The target is the bacterial 3-hydroxyacyl-[acyl-carrier-protein] dehydratase FabZ: MTLEILDIMKLLPHRYPFLLVDRIEDLEPGKRAVGIKNVTINEPFFQGHYPGHPIMPGVLIIEAMAQVGGAVAAITAGDKDDQVPYFTGINKARFRRPVGPGDVLQLQLELLSSRRGLFVFSGKAYVDGNLVAEAELKAVFAPRSQD

The starting design is a minibinder of 94 residues: GRLARFSDDELREIDAALTRAHDELRASHPNVPDGLGPLTPDEVRAAVEEVLPERLREKLGYRYSHAIPMVALAVVMRGQYDIYRELFRVELRQ

Co-folded model of the target and the binder:
């Protein structure tokens, strides 16, 4: 199953500049998916004091994985209105290679367990078949926090 | 790569500074739905520059530019700052 950007925007409340996933491919509800992020020179996170060194922040690679996981969880749960992933833990985070403009991130998410609304995913990010980042993500999905 | 290493005291100073920047931005943006309204990269950069000494910004190198989107994301995703900060620290140590 493939989700295009407008499908993703119905599942997730994230918008510019915090929506980081362009497309989701190979979605198997309750199992796995592959998110696609095209990394361009025009990303807002390349603004800064070091314009000659455009490397994507590792935090945002992990956040993009969580957004793919959120879409998997939302489809699996069925009827859901604008729920966001709230991390309860991240384990074994590794950043192995830099990611920059011109790269296409393939964000491979596999659901490891789901219990009482707690989801655990294995996340691995690839560029051109090379592992660039990985982590184990623990999250709950809830309406956005309110004051 | 050849990125500078940080002492535990330097990491604590960076964490404290970024926490102050986050808390100030959070206080000035209390009801921003979907995290996009008036919060810009320039606002976040200004807040971080106010509290993070130039010597640490220079030592961070290009990773200083990674703190900006981390703080921005943490402002719009309530309750997630500690996790995003830890990811940033993992990146700094690798």
């Amino acid at each position: 199953m493939t989700l295009e950007i407008l499908d993703i925007m119905k599942l997730l409340p994230h918008r510019y500049p915090f929506l980081l996933v362009d497309r989701i491919e190979d979605l198997e509800p309750g199992k796995r998916a592959v998110g696609i992020k095209n990394v361009t020179i025009n990303e807002p996170f390349f603004q800064g004091h070091y314009p000659g060194h455009p490397i994507m922040p590792g935090v945002l690679i992990i956040e993009a994985m969580a957004q793919v996981g959120g879409a998997v969880a939302a489809i699996t749960a069925g009827d859901k209105d604008d729920q966001v992933p709230y991390f309860t833990g991240i384990n074994k985070a590794r950043f192995r290679r830099p990611v920059g403009p011109g790269d296409v991130l393939q964000l491979q998410l596999e659901l490891l367990s789901s219990r009482r609304g707690l989801f655990v995913f294995s996340g691995k990010a690839y560029v051109d078949g090379n592992l660039v980042a990985e982590a184990e993500l623990k999250a709950v999905f809830a309406p956005r926090s309110q004051d | 790569g050849r990125l500078a290493r940080f002492s535990d005291d330097e990491l604590r100073e960076i964490d404290a500074a970024l926490t102050r920047a986050h808390d100030e931005l959070r206080a000035s943006h209390p009801n921003v739905p979907d995290g996009l309204g008036p919060l810009t990269p320039d606002e976040v950069r200004a807040a971080v520059e106010e509290v993070l000494p130039e010597r640490l910004r220079e030592k961070l190198g290009y990773r200083y530019s990674h703190a900006i989107p981390m703080v921005a994301l943490a402002v719009v995703m309530r309750g997630q700052y500690d996790i995003y900060r830890e990811l940033f620290r993992v990146e700094l140590r690798q």

The site on FabZ combines hydrophobic side chains, including Phe18, Val59, Leu60, Ile62, Phe87, Ile90 and Phe95, with the acidic Glu63 and several accessible backbone groups. Target loops carrying Arg15, Tyr50 and Ile55 extend this surface. The binder meets it mainly through its fourth and fifth helices. Every structure and every change in binding described here is a computational prediction, not a measurement.

The first variant changes Leu73 to Phe in the binder's fourth helix, where the leucine rests against target Phe18 and Glu63. Predicted affinity stays about the same, so the starting design remains the running best. The ring keeps both neighbors and also reaches target Leu20 and Leu60, while contacts elsewhere shift. Covering more hydrophobic surface here is apparently not enough by itself.

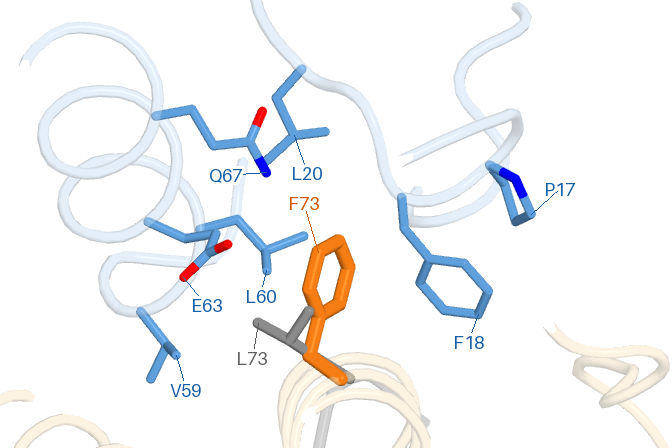
Leu73 to Phe, with the old side chain in gray, the new one in orange, and target residues including Phe18, Leu20, Leu60 and Glu63 in blue. Only one of the repeated predictions is pictured each time, with dashes for its possible hydrogen bonds; a bond that most other predictions lack is treated as absent in the text.

Ala72 to Gln alters the adjacent position, whose methyl group touches target Phe18. Computed binding goes up, and the substitution is carried forward. Glutamine lies against the same ring and adds no identified hydrogen bond. Its longer side chain may cover the aromatic surface more fully while leaving the amide accessible to water.

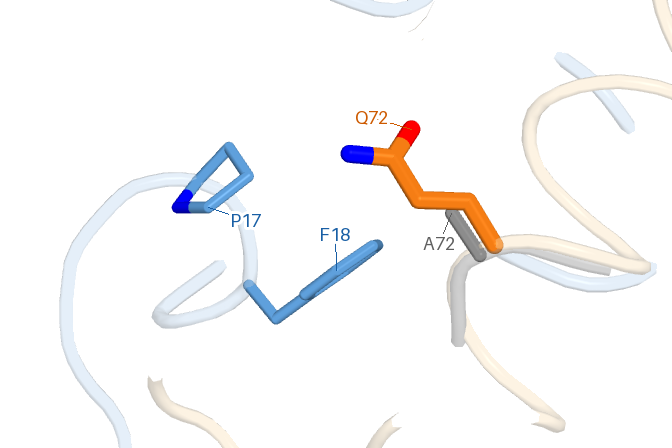
Ala72 to Gln beside target Pro17 and Phe18.

The next variant combines Pro30 to Val, Tyr62 to Trp, Arg78 to Leu and Glu91 to Tyr. In the binder's loops, Pro30 has no lasting target contact and Arg78 grazes target Tyr86, Ser145 and Gln146. Tyr62, in the fourth helix, meets target Tyr50, His53 and Ile55. Glu91, in the fifth, hydrogen-bonds to the target's Gly58 backbone and touches its Phe95. Predicted affinity falls sharply, and none of these is kept. No reliable bound arrangement emerges. Losing the glutamate's hydrogen bond could contribute, but the effects cannot be separated.

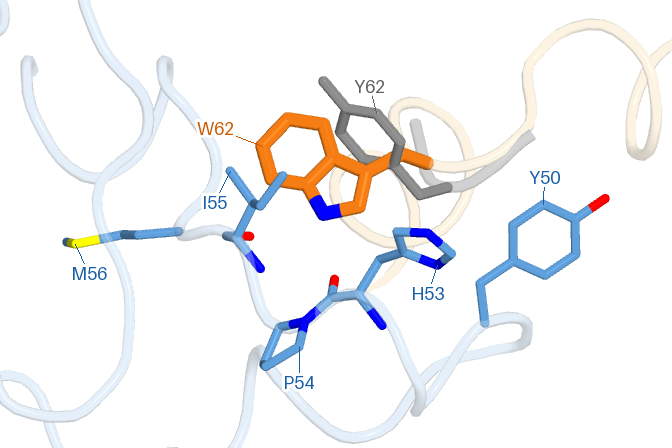
Tyr62 to Trp near target Tyr50, His53 and Ile55, with the variant overlaid on the earlier design's pose.

Val90 to Leu lengthens a fifth-helix side chain that sits against target Ala93 and Phe95. Computed binding goes down steeply, and the running best keeps valine. The binder can no longer be placed with confidence, so the contacts do not explain why such a conservative change costs so much.

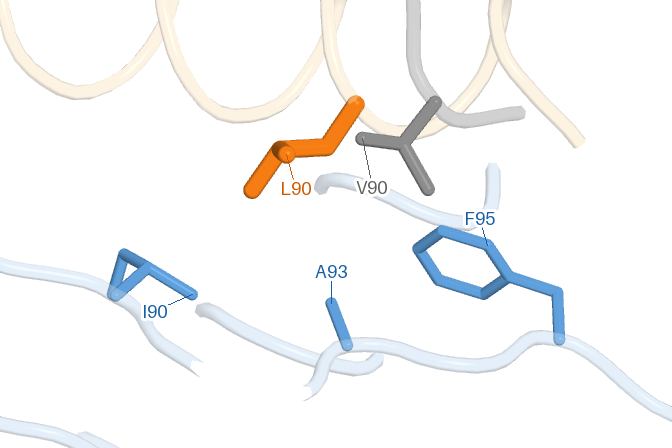
Val90 to Leu with target Ile90, Ala93 and Phe95.

In the fourth helix, Met70 to Leu replaces a residue that leans on target Val59. Predicted affinity falls, and methionine stays. Leucine only brushes Val59, which suggests that its shorter, branched side chain cannot match the reach of flexible methionine, although both are hydrophobic.

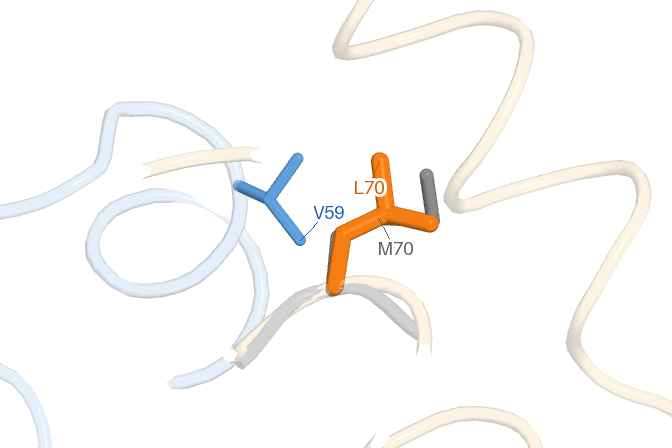
Met70 to Leu next to target Val59.

Arg45 to Thr lies in the second helix, where the arginine makes only glancing contact with target Gly48. The result is a large fall in predicted affinity, and the variant is set aside. Its position on the target is uncertain, and so light a contact hardly explains the loss. Threonine branches close to the backbone and is less suited to helices, so it may disturb the binder's own structure.

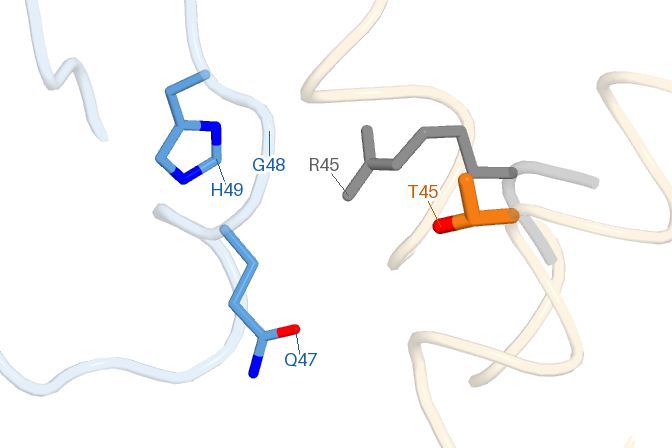
Arg45 to Thr near target Gln47, Gly48 and His49.

Another variant brings together Asn31 to Asp, Asp34 to Tyr, Glu58 to Arg and Pro69 to Ala. Loop residue Asn31 and third-helix Glu58 have no persistent target partners. Asp34, also in a loop, hydrogen-bonds to the target's Tyr86 and touches its Ser145, while Pro69 in the fourth helix meets target Phe45 and Pro57. Computed binding goes up, and all four substitutions enter the running best.

Tyr34 now spreads over target Pro13, Val84, Tyr86 and Arg144 and hydrogen-bonds to the backbone of target Pro85. Beside it, binder Gly35 gains a backbone-to-backbone hydrogen bond with target Arg15. Arg58 reaches target Tyr50, Ala69 touches the target only lightly, and Asp31 still has no partner. A better-seated loop and the removal of a helical proline are both plausible benefits, but neither is isolated.

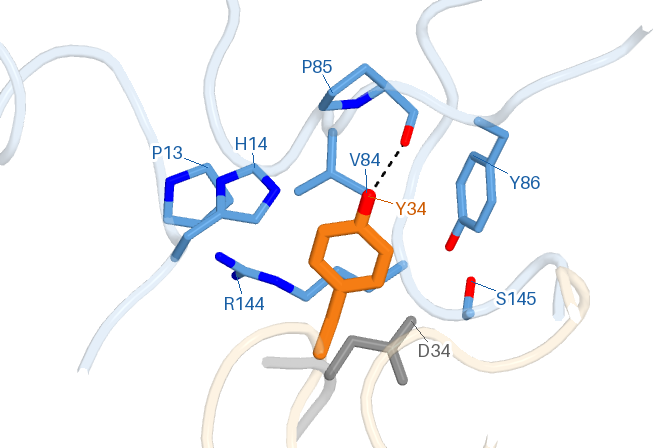
Asp34 to Tyr among target Pro13, Val84, Pro85, Tyr86 and Arg144.

Tyr84 to Met changes a fifth-helix residue that contacts target Val59, Glu63 and Phe87 and hydrogen-bonds to that glutamate. Predicted affinity falls a long way, so tyrosine is retained. There is no dependable model of the new complex. Methionine offers neither a rigid ring nor a hydroxyl, and may leave the target's carboxylate poorly satisfied among hydrophobic neighbors.

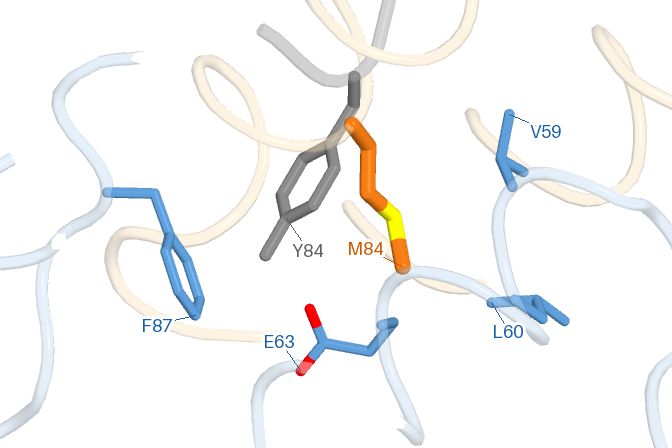
Tyr84 to Met with target Val59, Leu60, Glu63 and Phe87.

Tyr62 to Lys acts on the fourth helix, where the tyrosine now lies against target His53 and Ile55. Computed binding goes down sharply, leaving the running best unchanged. The variant finds no convincing placement. A flexible, charged lysine is probably a poor replacement for a flat aromatic face against these residues.

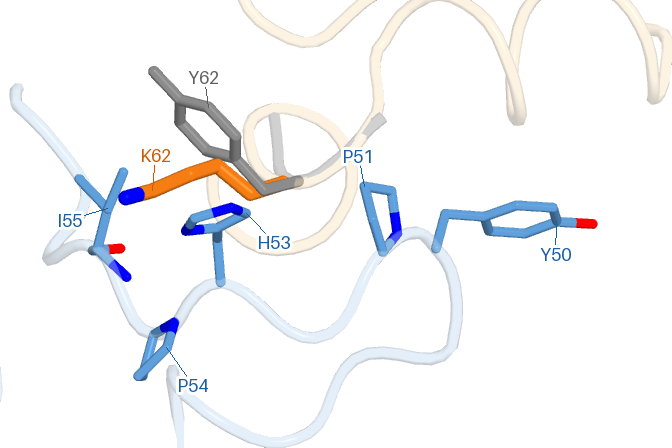
Tyr62 to Lys near target Tyr50, His53 and Ile55, superimposed on the earlier design's pose.

Leu87 to Gly removes a fifth-helix side chain nestled among target Val59, Ile62 and Ile90. Predicted affinity falls steeply, and leucine stays. With no trustworthy bound structure, the cause must be inferred: glycine would leave this hydrophobic patch uncovered and could also loosen the helix.

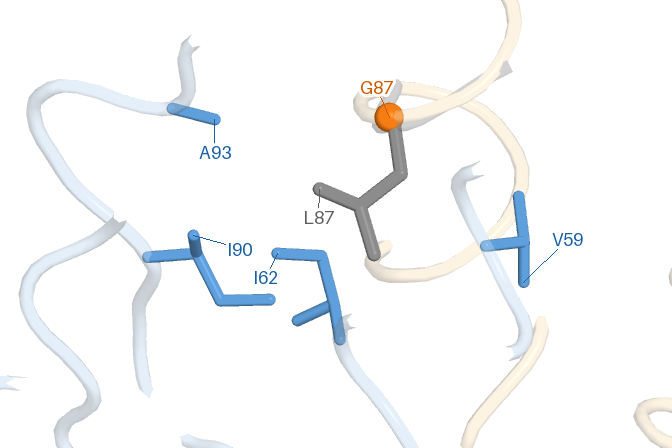
Leu87 to Gly with target Val59, Ile62 and Ile90, shown in the earlier design's pose.

Leu36 to Ile is next paired with Val90 to Leu. Loop residue Leu36 touches target Arg15, and Val90 meets target Ala93 and Phe95. Predicted affinity rises, and both substitutions are carried forward. Each new side chain keeps its predecessor's partners, so the contacts offer no clear explanation. Leucine at position 90 fared badly before, but it now accompanies Ile36 and the four substitutions adopted since. Its effect seems to depend on the surrounding sequence, and neither member of this pair can take sole credit.

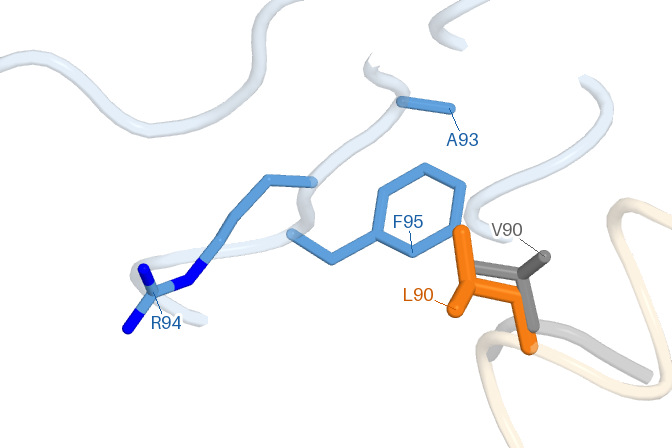
Val90 to Leu beside target Ala93, Arg94 and Phe95.

Leu73 to Tyr returns to the fourth helix, where the leucine currently contacts target Phe18, Leu60 and Glu63. Computed binding goes up, making this the running best. Tyrosine keeps those contacts, adds target Leu20 and hydrogen-bonds to the backbone of target Pro17. Phenylalanine reached the same side chains without a gain, which points to the hydroxyl as the useful feature, although the two rings were tried in different backgrounds.

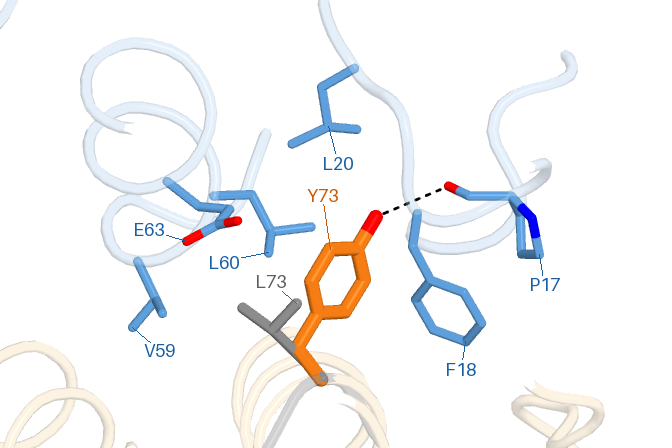
Leu73 to Tyr among target Pro17, Phe18, Leu20, Leu60 and Glu63.

Gly61 to Ser adds a small side chain in the loop before the fourth helix, where glycine skims target Tyr50. Predicted affinity falls, and glycine is kept. Serine makes similarly faint contact, so the interface gives little explanation. The loop may need a backbone shape that glycine adopts more easily.

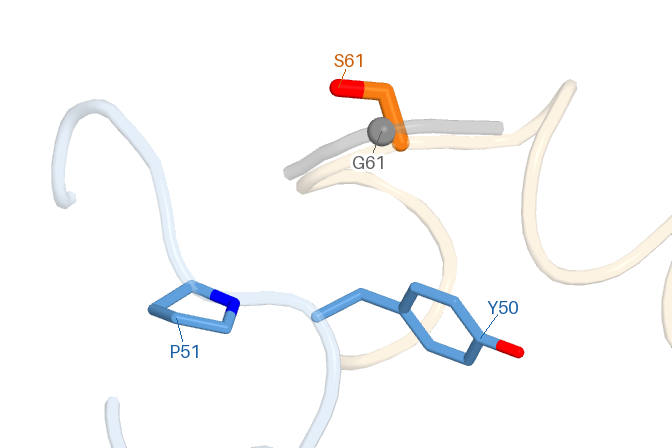
Gly61 to Ser near target Tyr50 and Pro51.

In the third helix, Arg58 to Thr shortens a side chain lying against target Tyr50. Computed binding is essentially unchanged, and the running best retains arginine. Threonine has no lasting target contact, while binder Tyr62 regains one with target His53. The arginine's contact therefore looks dispensable in this background.

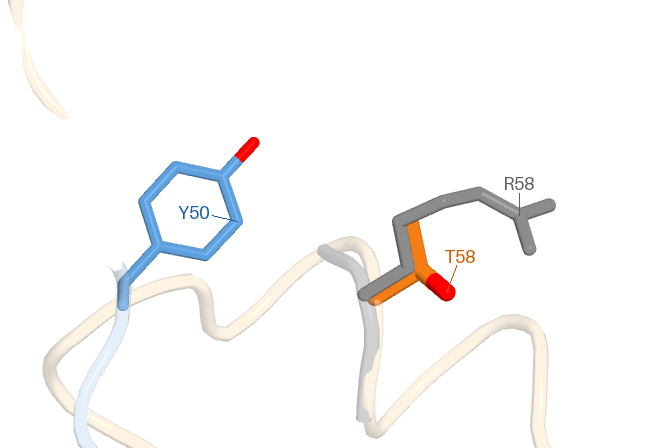
Arg58 to Thr beside target Tyr50.

A further variant combines Tyr34 to Ile, Gly35 to Gln, Tyr73 to Leu and Gln94 to Val. Tyr34 rests on target Pro13 and Tyr86, and Gly35 pairs with the backbone of target Arg15. Tyr73 bonds to the target's Pro17 backbone amid its Phe18, Leu20, Leu60 and Glu63. Gln94, at the binder's end, touches target Phe95 and hydrogen-bonds to its backbone. Predicted affinity falls heavily, and the set is discarded. No well-defined complex results. Losing aromatic surface, hydrogen bonding or glycine's flexibility could each matter, but no single substitution can be blamed.

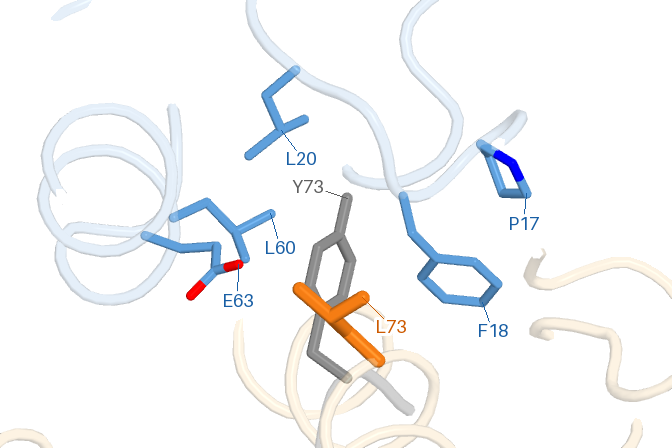
Tyr73 to Leu near target Pro17, Phe18 and Glu63, with the variant mapped onto the earlier design's pose.

Arg45 to Gln revisits the second helix, where the arginine now hydrogen-bonds to the backbone of target Gln47. Predicted affinity holds about level, so arginine remains. Glutamine instead touches target His49 and hydrogen-bonds to it. Positive charge thus seems unnecessary here. Glutamine and arginine both suit helices and reach farther than threonine, which may explain the contrast with that earlier variant.

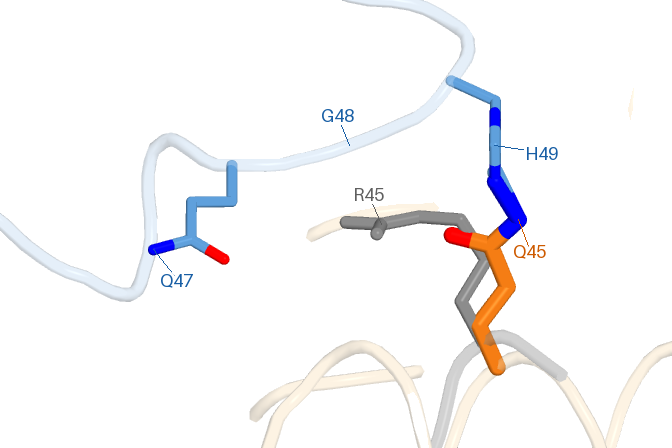
Arg45 to Gln with target Gln47, Gly48 and His49.

Leu87 to Tyr puts an aromatic ring at the fifth-helix position facing target Val59, Ile62 and Ile90. Computed binding goes down greatly, and leucine is retained. Tyrosine hydrogen-bonds to the target's Ile90 backbone and contacts its Ile90, Ala93 and Phe95, but no longer its Val59 or Ile62. Binder Leu90 also loses target Ala93. Together with the glycine result, this suggests a space suited to a medium-sized hydrophobic group, where a new hydrogen bond does not make up for poorer fit.

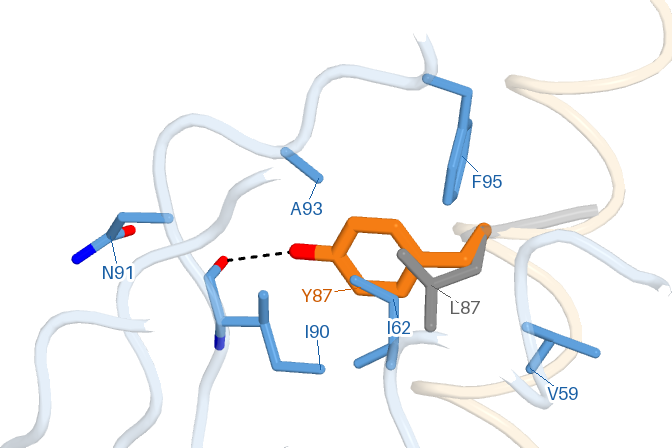
Leu87 to Tyr among target Val59, Ile62, Ile90, Ala93 and Phe95.

His66 to Ile replaces a fourth-helix residue that lies against target Ile55 and Pro57 and hydrogen-bonds to the backbone of the former. Predicted affinity falls sharply, and histidine stays. Isoleucine keeps only the proline contact, and binder Tyr64 loses target Tyr50. The histidine's hydrogen bond, which an aliphatic side chain cannot supply, probably helps align the helix with this target loop.

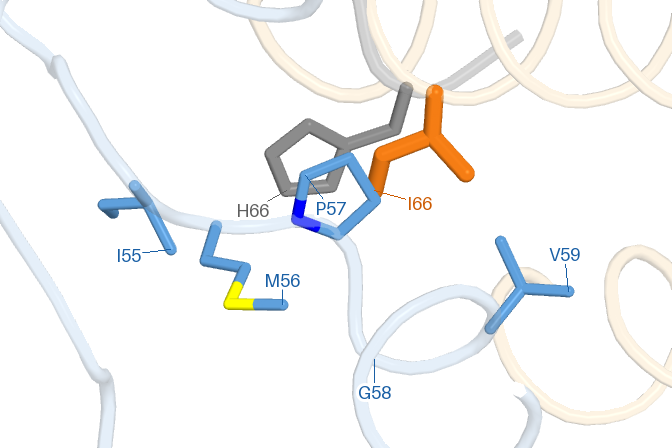
His66 to Ile beside target Ile55, Met56 and Pro57.

The best design overall is the one produced by Leu73 to Tyr, with predicted affinity far above that of the start. It also carries Asn31 to Asp, Asp34 to Tyr, Leu36 to Ile, Glu58 to Arg, Pro69 to Ala, Ala72 to Gln and Val90 to Leu.

Its sequence is: GRLARFSDDELREIDAALTRAHDELRASHPDVPYGIGPLTPDEVRAAVEEVLPERLRRKLGYRYSHAIAMVQYAVVMRGQYDIYRELFRLELRQ

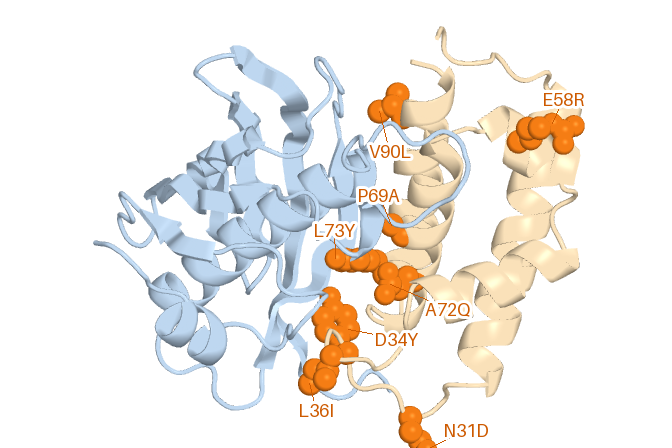
The whole final complex, with the target in pale blue, the binder in pale orange and side chains that differ from the start as orange spheres.

Against FabZ, the predictions favor closely fitted hydrophobic contact combined with well-placed hydrogen bonds, chiefly from the binder's fourth and fifth helices. On the fourth, they favor tyrosine at 62 against target Ile55, histidine at 66 for that residue's backbone, and methionine's reach at 70 toward target Val59. Glutamine at 72 suits target Phe18, and tyrosine at 73 offers both a ring and a donor for the backbone of target Pro17. On the fifth, they favor tyrosine at 84 to partner target Glu63, and a leucine-sized group at 87 against target Val59, Ile62 and Ile90.

The favored design also has Tyr34, Gly35 and Ile36 along the target's loop around Arg15, Ala69 near target Leu60, and Leu90, Glu91 and Gln94 around target Phe95, though support for these comes only from combined substitutions. Binder position 45 tolerates glutamine, and 58 tolerates threonine. The predictions argue against threonine at 45, serine at 61, lysine at 62, leucine at 70, nonpolar replacements for the hydrogen-bonding residues at 66 and 84, and either emptying or overfilling the space at 87. They also favor judging each substitution in its full sequence, since the same leucine at 90 accompanies a large computed loss in one setting and a gain in another.